# Shaping a nanobody against a CsbD family protein

The target is a CsbD family protein from a Betaproteobacteria bacterium, and the site spans helices and adjoining loops. The structures and binding effects described here are all computed predictions, and none has been measured.

Target sequence: MDWTLIEKNWAEYQLNAKARWTRLSREDLEAIGGKRDRLIARVREVYSLDEPQAREQVDAWQGALRKISPFK

Starting nanobody: QVQLQESGGGLVQPGGSLRLSCAASGLVSSIGLFGWFRQAPGKEREFVAMIDRDGSFRDYADSVKGRFTISRDNGKNTVYLQMDSLKPEDTAVYYCAAFGELGESGDDEEDYISWGQGTQVTVSS

Computed backbone of the complex, before any changes:
């Protein structure tokens, strides 16, 4: 699943992201808008991670989406 | 490991109401989000409603908004779907789902979604 498709379908994928990072608020998910860099930045802030740690989580989540997304 | 048990399905006339229940057991502390999904014969499974563990995050499919209400019991791991103003197109098997919080340990190999067995809802005159 590439980030172009994630962004285009963010209305669907934001719920999957909420399930992965349950501390993200509705406002967080709306502001992220399906953009990789924004998701990384917010995960860093909310979970107190450094950038490589947050990127690793986001990339792992992206890689698993086809396998674990019930919303499609 | 989380186990989910749905109940409350049945046959109802158009305009009627049903209340579905989903009881979770097992590693329930790992659940961050609950959802209801449905699948009608010959169709793909579709999202119906979701609620997070404290009830502050709720969302619904457009097709059920205003008619269905998701809720949960405080202090218990039971989620409900109140279905009002039912229509024949709501006929489907309804599944409860639980989404485990992957946290910092996010393991791609673990299935973080648990599914119930499904409960049949039939809306027919």
């Amino acid at each position: 699943m590439d980030w172009t498709l994630i962004e285009k379908n963010w209305a669907e994928y934001q719920l999957n992201a909420k399930a992965r990072w349950t501390r993200l608020s509705r406002e967080d998910l709306e502001a992220i808008g399906g953009k990789r860099d924004r998701l990384i930045a917010r995960v860093r802030e909310v979970y107190s991670l450094d950038e490589p740690q947050a990127r690793e989580q986001v990339d792992a989540w992206q890689g698993a989406l086809r396998k674990i997304s019930p919303f499609k | 490991q989380v186990q989910l048990q749905e109940s409350g399905g049945g046959l109802v006339q158009p305009g009627g109401s049903l209340r579905l229940s989903c009881a979770a057991s097992g590693l329930v502390s790992s659940i961050g989000l609950f959802g209801w999904f449905r699948q009608a014969p010959g169709k793909e499974r579709e999202f119906v409603a979701m609620i997070d563990r404290d009830g502050s995050f709720r969302d619904y499919a457009d097709s059920v908004k205003g008619r269905f209400t998701i809720s949960r019991d405080n202090g218990k791991n039971t989620v409900y779907l109140q279905m009002d103003s039912l229509k024949p197109e709501d006929t489907a098997v309804y599944y409860c789902a639980a989404f485990g919080e992957l946290g910092e340990s996010g393991d791609d190999e673990e299935d973080y979604i648990s599914w119930g067995q499904g409960t049949q809802v039939t809306v027919s005159s």

Numbering runs sequentially along each chain, not by an antibody scheme. At the start, the binder's CDR1 and CDR2 loops cover the area around target L15, K18 and A19. Its framework aromatics rest against target P70 and F71, while CDR3 reaches across to target R20 and T22.

## 1. R53Y and G103N

Binder R53, in CDR2, has no stable contact with the target, and G103, in CDR3, only grazes target Q57. Predicted binding is essentially unchanged, so the starting design stays. Y53 brushes target T22 and N103 finds no lasting partner, which suggests that neither adds much interface.

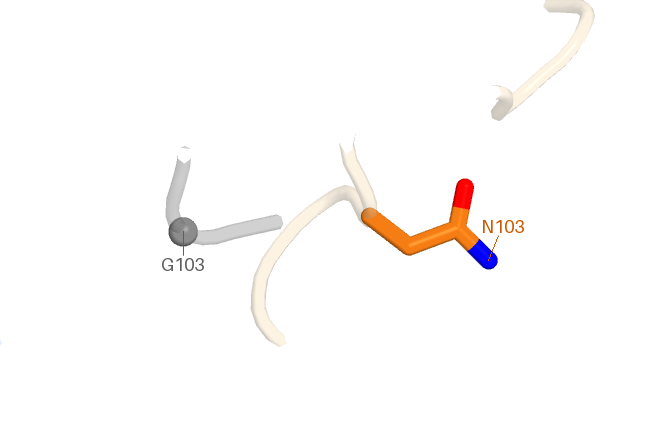
G103N is shown with the old binder laid onto the new pose, old residue gray and new orange, with no target residue (blue in close-ups) near enough to draw. Dashes in these pictures mark polar contacts in a single prediction; the discussion ignores those that don't recur across predictions.

## 2. L33A and Y112N

In CDR1, L33 lies against target K18 and A19, while Y112 in CDR3 lightly touches target N16 and A19. The variant is predicted to bind more weakly and is dropped. It cannot be placed reliably on the target. Both mutations remove nonpolar surface, a plausible cost, but their effects cannot be separated.

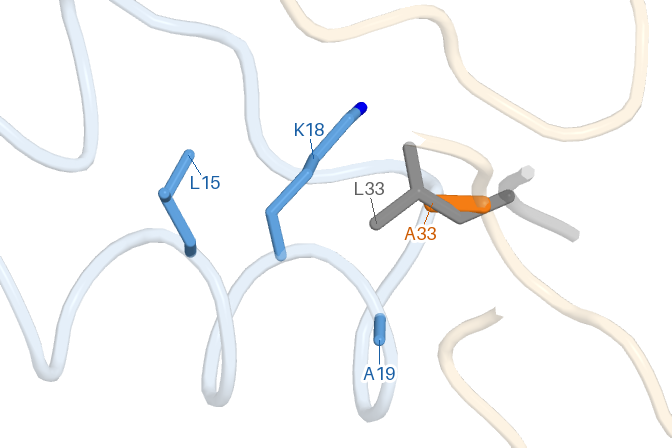
L33A is shown beside target L15, K18 and A19.

## 3. F57R and L102G

The CDR2 ring of F57 sits among target L15, K18, R26 and L29, and CDR3's L102 leans on target R20. This pair comes out behind the starting design in the prediction, with no dependable binding position. Arginine would bring positive charge to an already positive patch, and glycine has no side chain to pack, so either could contribute.

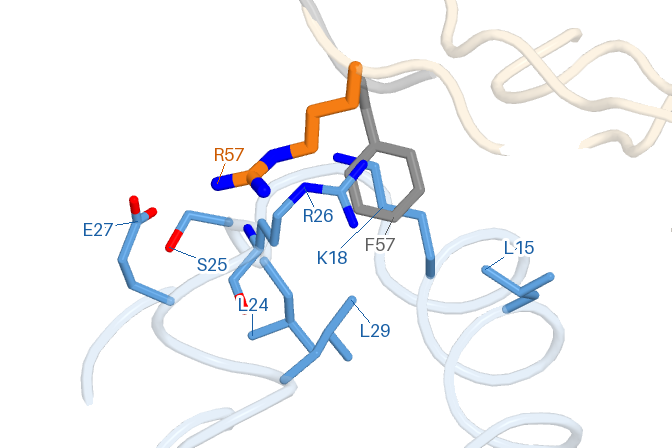
F57R is laid onto the earlier pose, with target L15, K18, R26 and L29 among its neighbours.

## 4. G103S and Y112N

These CDR3 residues make only glancing contacts, G103 with target Q57 and Y112 with target N16 and A19. The result is a poorer predicted binder, and its placement is uncertain. Y112N has now appeared in two setbacks, hinting that the ring is useful, although it has a companion mutation each time.

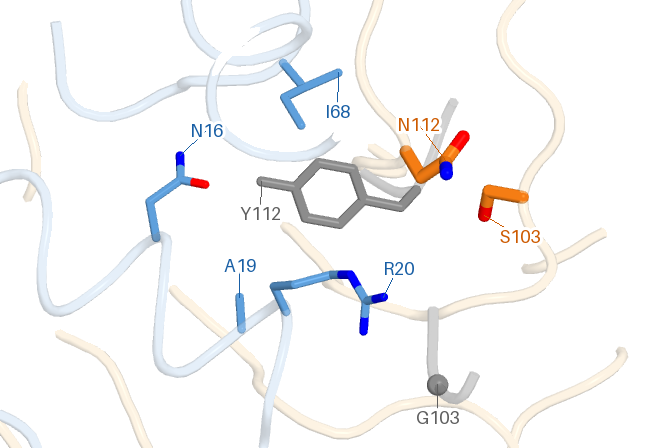
Y112N and G103S are overlaid on the earlier pose near target N16, A19, R20 and I68.

## 5. M50Y and L102E

Binder M50, in CDR2, meets target L15, and binder L102 meets target R20. Predicted binding weakens, leaving the starting sequence as the best design so far. Glutamate might seem a natural partner for arginine, but no trustworthy pose emerges to show such a pairing or to explain the loss.

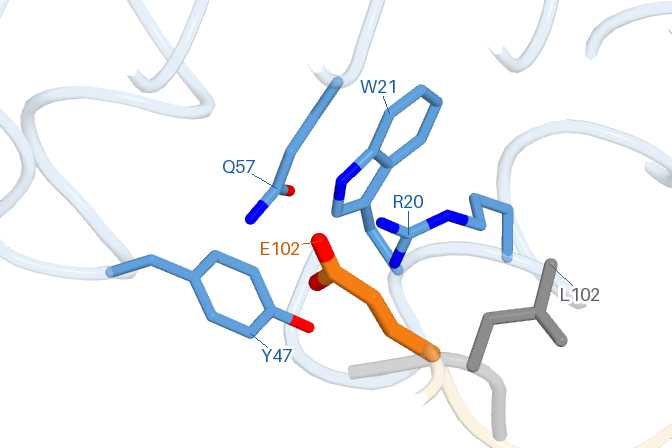
L102E is placed on the earlier pose beside target R20, W21, Y47 and Q57.

## 6. E101D and E104D

Each mutation shortens an acidic CDR3 side chain by one carbon. Beforehand, E101 hydrogen bonds to target T22 and E104 skims target Q57. The variant is predicted to bind more tightly, and both mutations are carried forward.

D101 nestles against target W21, T22 and Y47, hydrogen bonding to the backbone of T22 and R23 and the side chains of T22 and Y47. D104 forms a salt bridge with target R23 and touches Y47. Elsewhere, binder L33 reaches target T22, while target R20 gains packing from binder Y112 and a backbone hydrogen bond with binder L102. The shorter acids probably let the loop settle closer while keeping its charge.

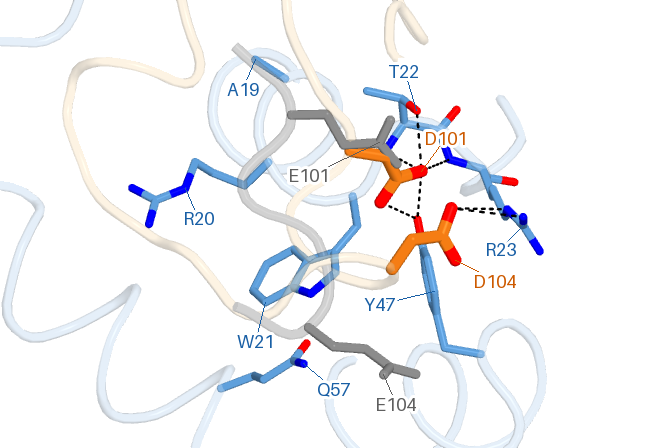
E101D and E104D are shown with target residues including W21, T22, R23 and Y47.

## 7. D59Y and L102F

In the best design so far, CDR2's D59 touches target L15 and forms a salt bridge with target R26. Binder L102 holds target R20 through packing and a backbone hydrogen bond. The aromatic pair comes out behind in the prediction and is set aside.

Both rings keep the packing, but that salt bridge and hydrogen bond disappear. Binder F57 also loses target L15, and D101 trades its bond to the backbone of target R23 for a salt bridge. Extra bulk apparently does not repay these losses.

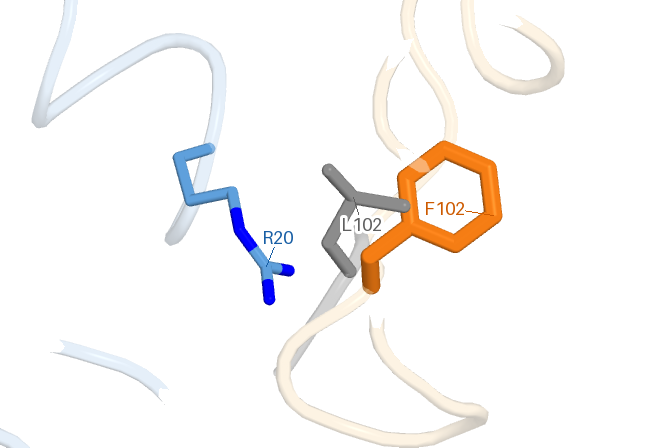
L102F is shown next to target R20.

## 8. F57L and G106L

Binder F57 spans target L15, K18, R26 and L29, whereas G106 in CDR3 just reaches target Q57. This variant is predicted to bind far more weakly and is discarded. No reliable complex is available to inspect. Leucine may cover the patch less well than a broad ring, or CDR3 may need glycine's flexibility at 106.

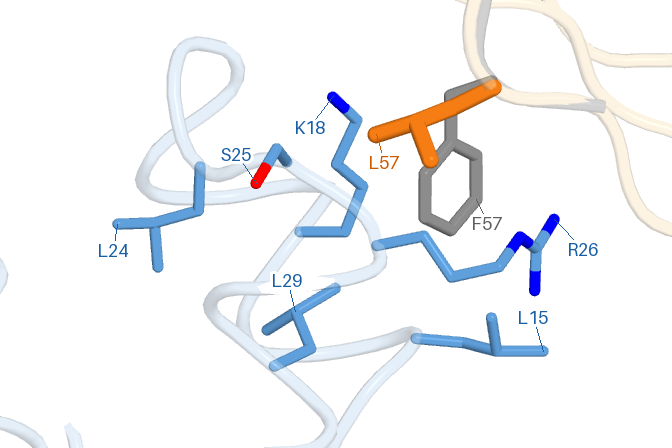
F57L is superimposed on the earlier pose near target residues including L15, K18, R26 and L29.

## 9. L102P and G103I

Binder L102 rests on target R20 and bonds to its backbone, while G103 skirts target R20, W21, Y47 and Q57. The prediction puts the variant far behind, so neither mutation is kept. Its pose is unresolved. Proline beside a β-branched isoleucine restricts the backbone, and the combination may distort the loop.

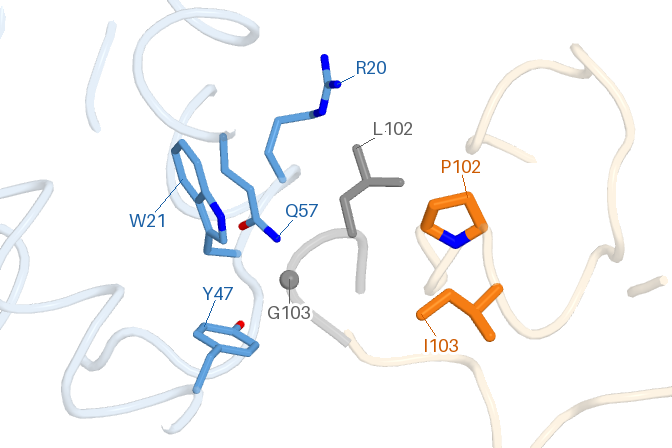
L102P and G103I are laid onto the earlier pose with target R20, W21, Y47 and Q57.

## 10. G100R and L102P

In CDR3, G100 makes faint contact with target A19 and T22, and L102 still engages target R20. This is a far better predicted binder and becomes the best design so far.

P102 gives up the backbone hydrogen bond but fits against target R20, W21 and Y47, while R100 merely grazes R20. Binder D101 adds packing and a salt bridge with target R23, though D104 leaves target Y47. Replacing glycine and adding proline may steady a favorable loop shape. Since L102P also appears in variant 9, its value seems to depend on its neighbours, and it cannot take sole credit.

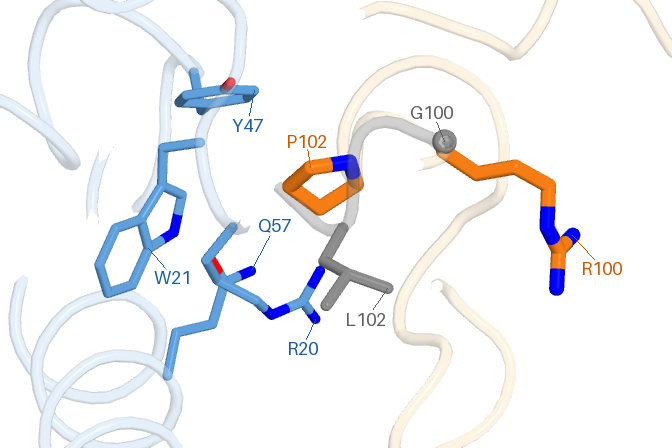
L102P and G100R are shown with target R20, W21, Y47 and Q57.

## 11. D107S and Y112R

CDR3's D107 has no regular partner on the target, and Y112 lies along target R20. Predicted binding is much weaker, and the variant is dropped. R112 hydrogen bonds to the backbone of target A19 but presses its positive charge against R20. Binder D101 loosens its hold on target T22 and R23, and D104 loses its salt bridge. Repulsion may be displacing the loop, perhaps compounded by the missing acid at 107.

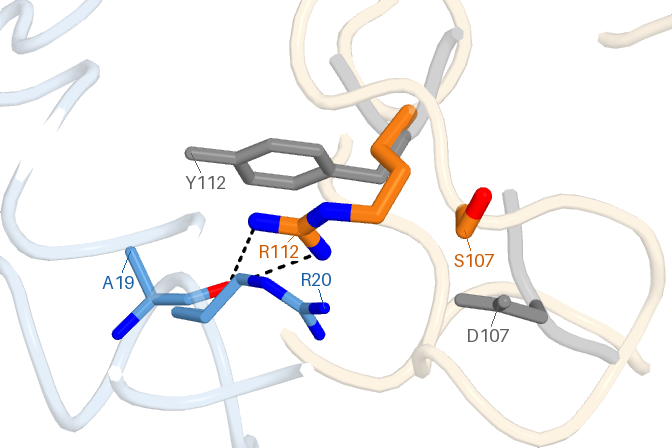
Y112R and D107S are shown with target A19 and R20.

## 12. G32L and D108W

G32, in CDR1, sits at the edge of target T22, and D108, in CDR3, makes no persistent contact. The variant comes out far behind in the prediction and is not kept. Without a credible pose the cause is unclear, although both mutations add bulk where room may be limited.

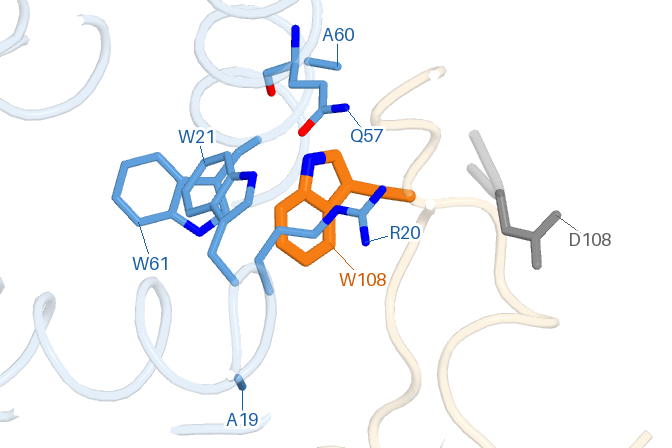
D108W is overlaid on the earlier pose near target residues including R20, Q57, A60 and W61.

## 13. R58M and F99Q

The backbone of R58, in CDR2, hydrogen bonds to target R26, and CDR3's F99 covers target A19, P70 and F71. The outcome is a far poorer predicted binder, which is discarded.

M58 preserves the backbone bond. Q99 bonds to the backbone of target A19 and touches F71, but lets go of P70. Binder F47 also loses target L15 and F71, and binder L33 loses target K18. A polar amide probably unsettles this hydrophobic cluster, though its effect is not isolated.

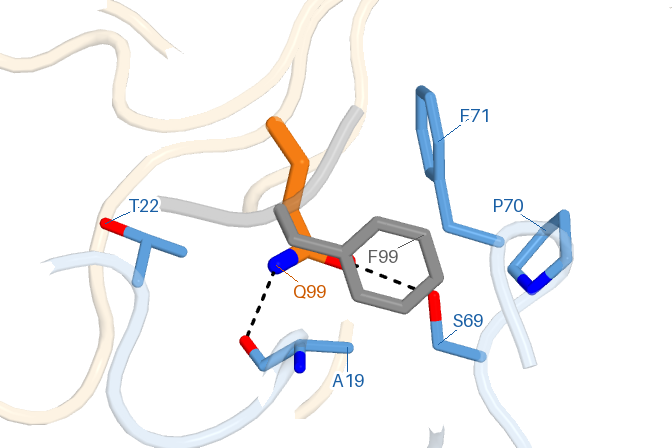
F99Q is shown among target A19, T22, S69, P70 and F71.

## 14. F99M and P102V

Binder F99 contacts target A19, P70 and F71, and binder P102 contacts target R20, W21 and Y47. The variant is predicted to bind more weakly and is set aside. M99 retains only target A19, V102 scarcely reaches target R20, and binder D101 loses its grip on target T22. Both replacements are nonpolar, so shape seems to matter as well as hydrophobicity.

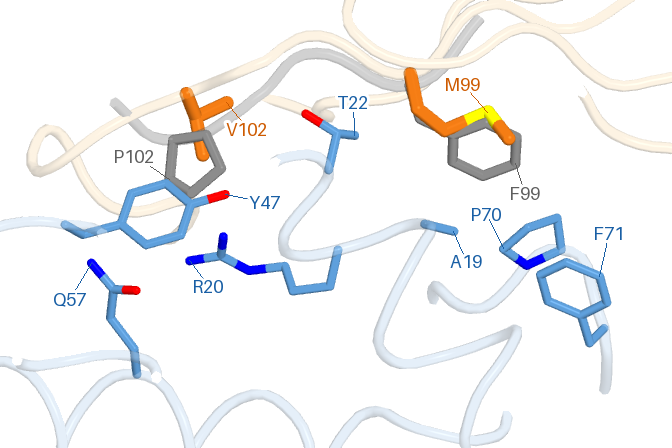
F99M and P102V are shown with target residues including A19, R20, T22, P70 and F71.

## 15. F99L and P102L

Leucine replaces both the binder's F99, on target A19, P70 and F71, and its P102, on target R20, W21 and Y47. The prediction places this far behind the best design so far, with no clear docking position. It fits a preference for rings at one or both positions, without showing which matters more.

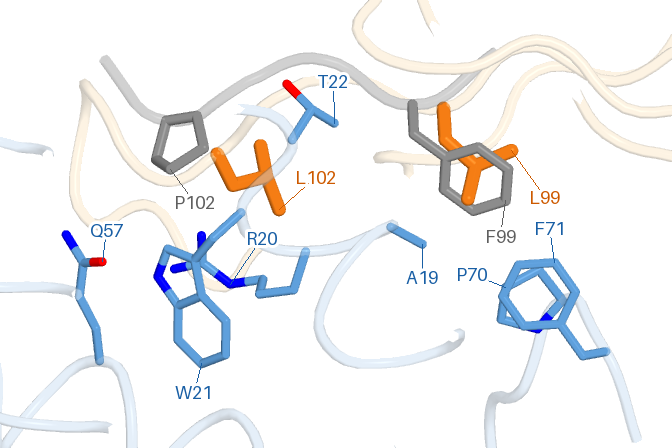
F99L and P102L are shown near target residues including A19, R20, W21, P70 and F71.

## 16. R58K and E110L

Binder R58 bonds through its backbone to target R26, while E110 in CDR3 has no settled contact. The variant comes out ahead in the prediction, and both mutations are kept.

K58 makes the same backbone bond, and L110 now lies against target R20, A60 and I68. This added nonpolar contact is the likelier source of the gain, although the mutations are not tested separately. The predicted gain comes despite binder D108 sitting near the similarly charged target E56.

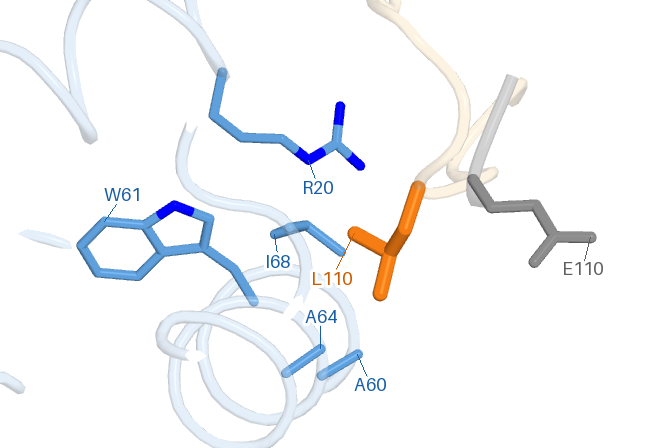
E110L is shown with target R20, A60, W61, A64 and I68.

## 17. D101S and Y112I

Binder D101 centres a polar network with target T22, R23 and Y47, and Y112 now covers target A19, R20 and I68. The variant is predicted to bind much more weakly and is dropped. No convincing pose is found. Serine lacks aspartate's charge and isoleucine lacks tyrosine's flat face, so both contact patches may suffer.

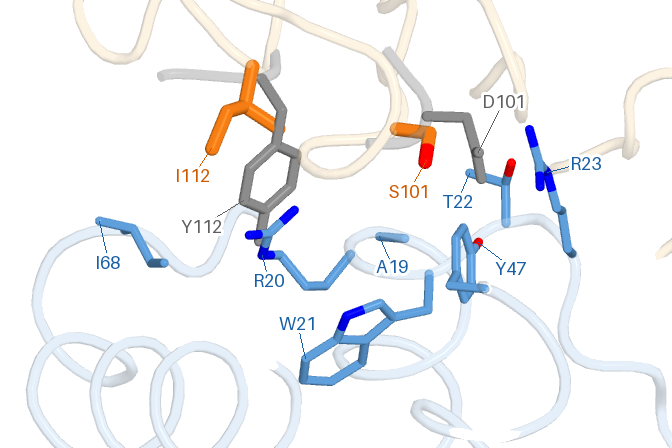
Y112I and D101S are laid onto the earlier pose near target residues including R20, T22, R23, Y47 and I68.

## 18. K58R and G103Y

The backbone of binder K58 bonds to target R26, and G103 lightly meets target R23 and Y47. The prediction is about level, so the best design so far stands. R58 keeps the backbone bond, and Y103 rests on target R23 and Y47. The contacts do not explain why this extra packing brings no net benefit.

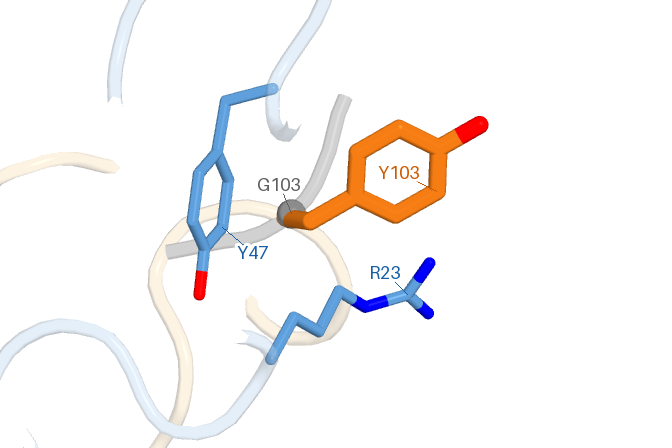
G103Y is shown beside target R23 and Y47.

## The final design and what the target wants

The overall best is variant 16, which carries R58K, G100R, E101D, L102P, E104D and E110L. It is predicted to bind far more tightly than the starting nanobody, and its interface is modelled with confidence.

Final sequence: QVQLQESGGGLVQPGGSLRLSCAASGLVSSIGLFGWFRQAPGKEREFVAMIDRDGSFKDYADSVKGRFTISRDNGKNTVYLQMDSLKPEDTAVYYCAAFRDPGDSGDDELDYISWGQGTQVTVSS

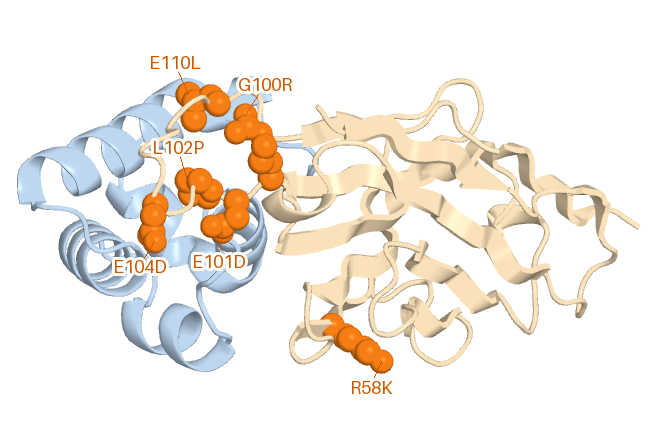
The whole final complex is shown with the target pale blue, the binder pale orange and side chains that differ from the start as orange spheres.

The predictions favor short acids at binder positions 101 and 104, with D101 bonding to target T22, R23 and Y47, and D104 pairing with R23. Next to them they favor proline at 102, against target W21 and Y47, when accompanied by R100.

Elsewhere they favor nonpolar cover: binder F99 on target A19 and P70, F57 across target L15, K18, R26 and L29, and L110 and Y112 around target R20 and I68. Binder L33, M50 and the framework's F37, F47 and W115 extend this surface, and D52 pairs with target K18, although the framework residues and D52 are untested. Position 58 bonds through its backbone with every side chain tried.

The predictions argue against placing positive charge at 57 or 112, beside the target's basic residues, and against giving up the aromatic rings at 57, 99 and 112. Added bulk at the glycines shows no dependable benefit. Because every variant pairs two mutations, these preferences are best supported in the combinations seen here.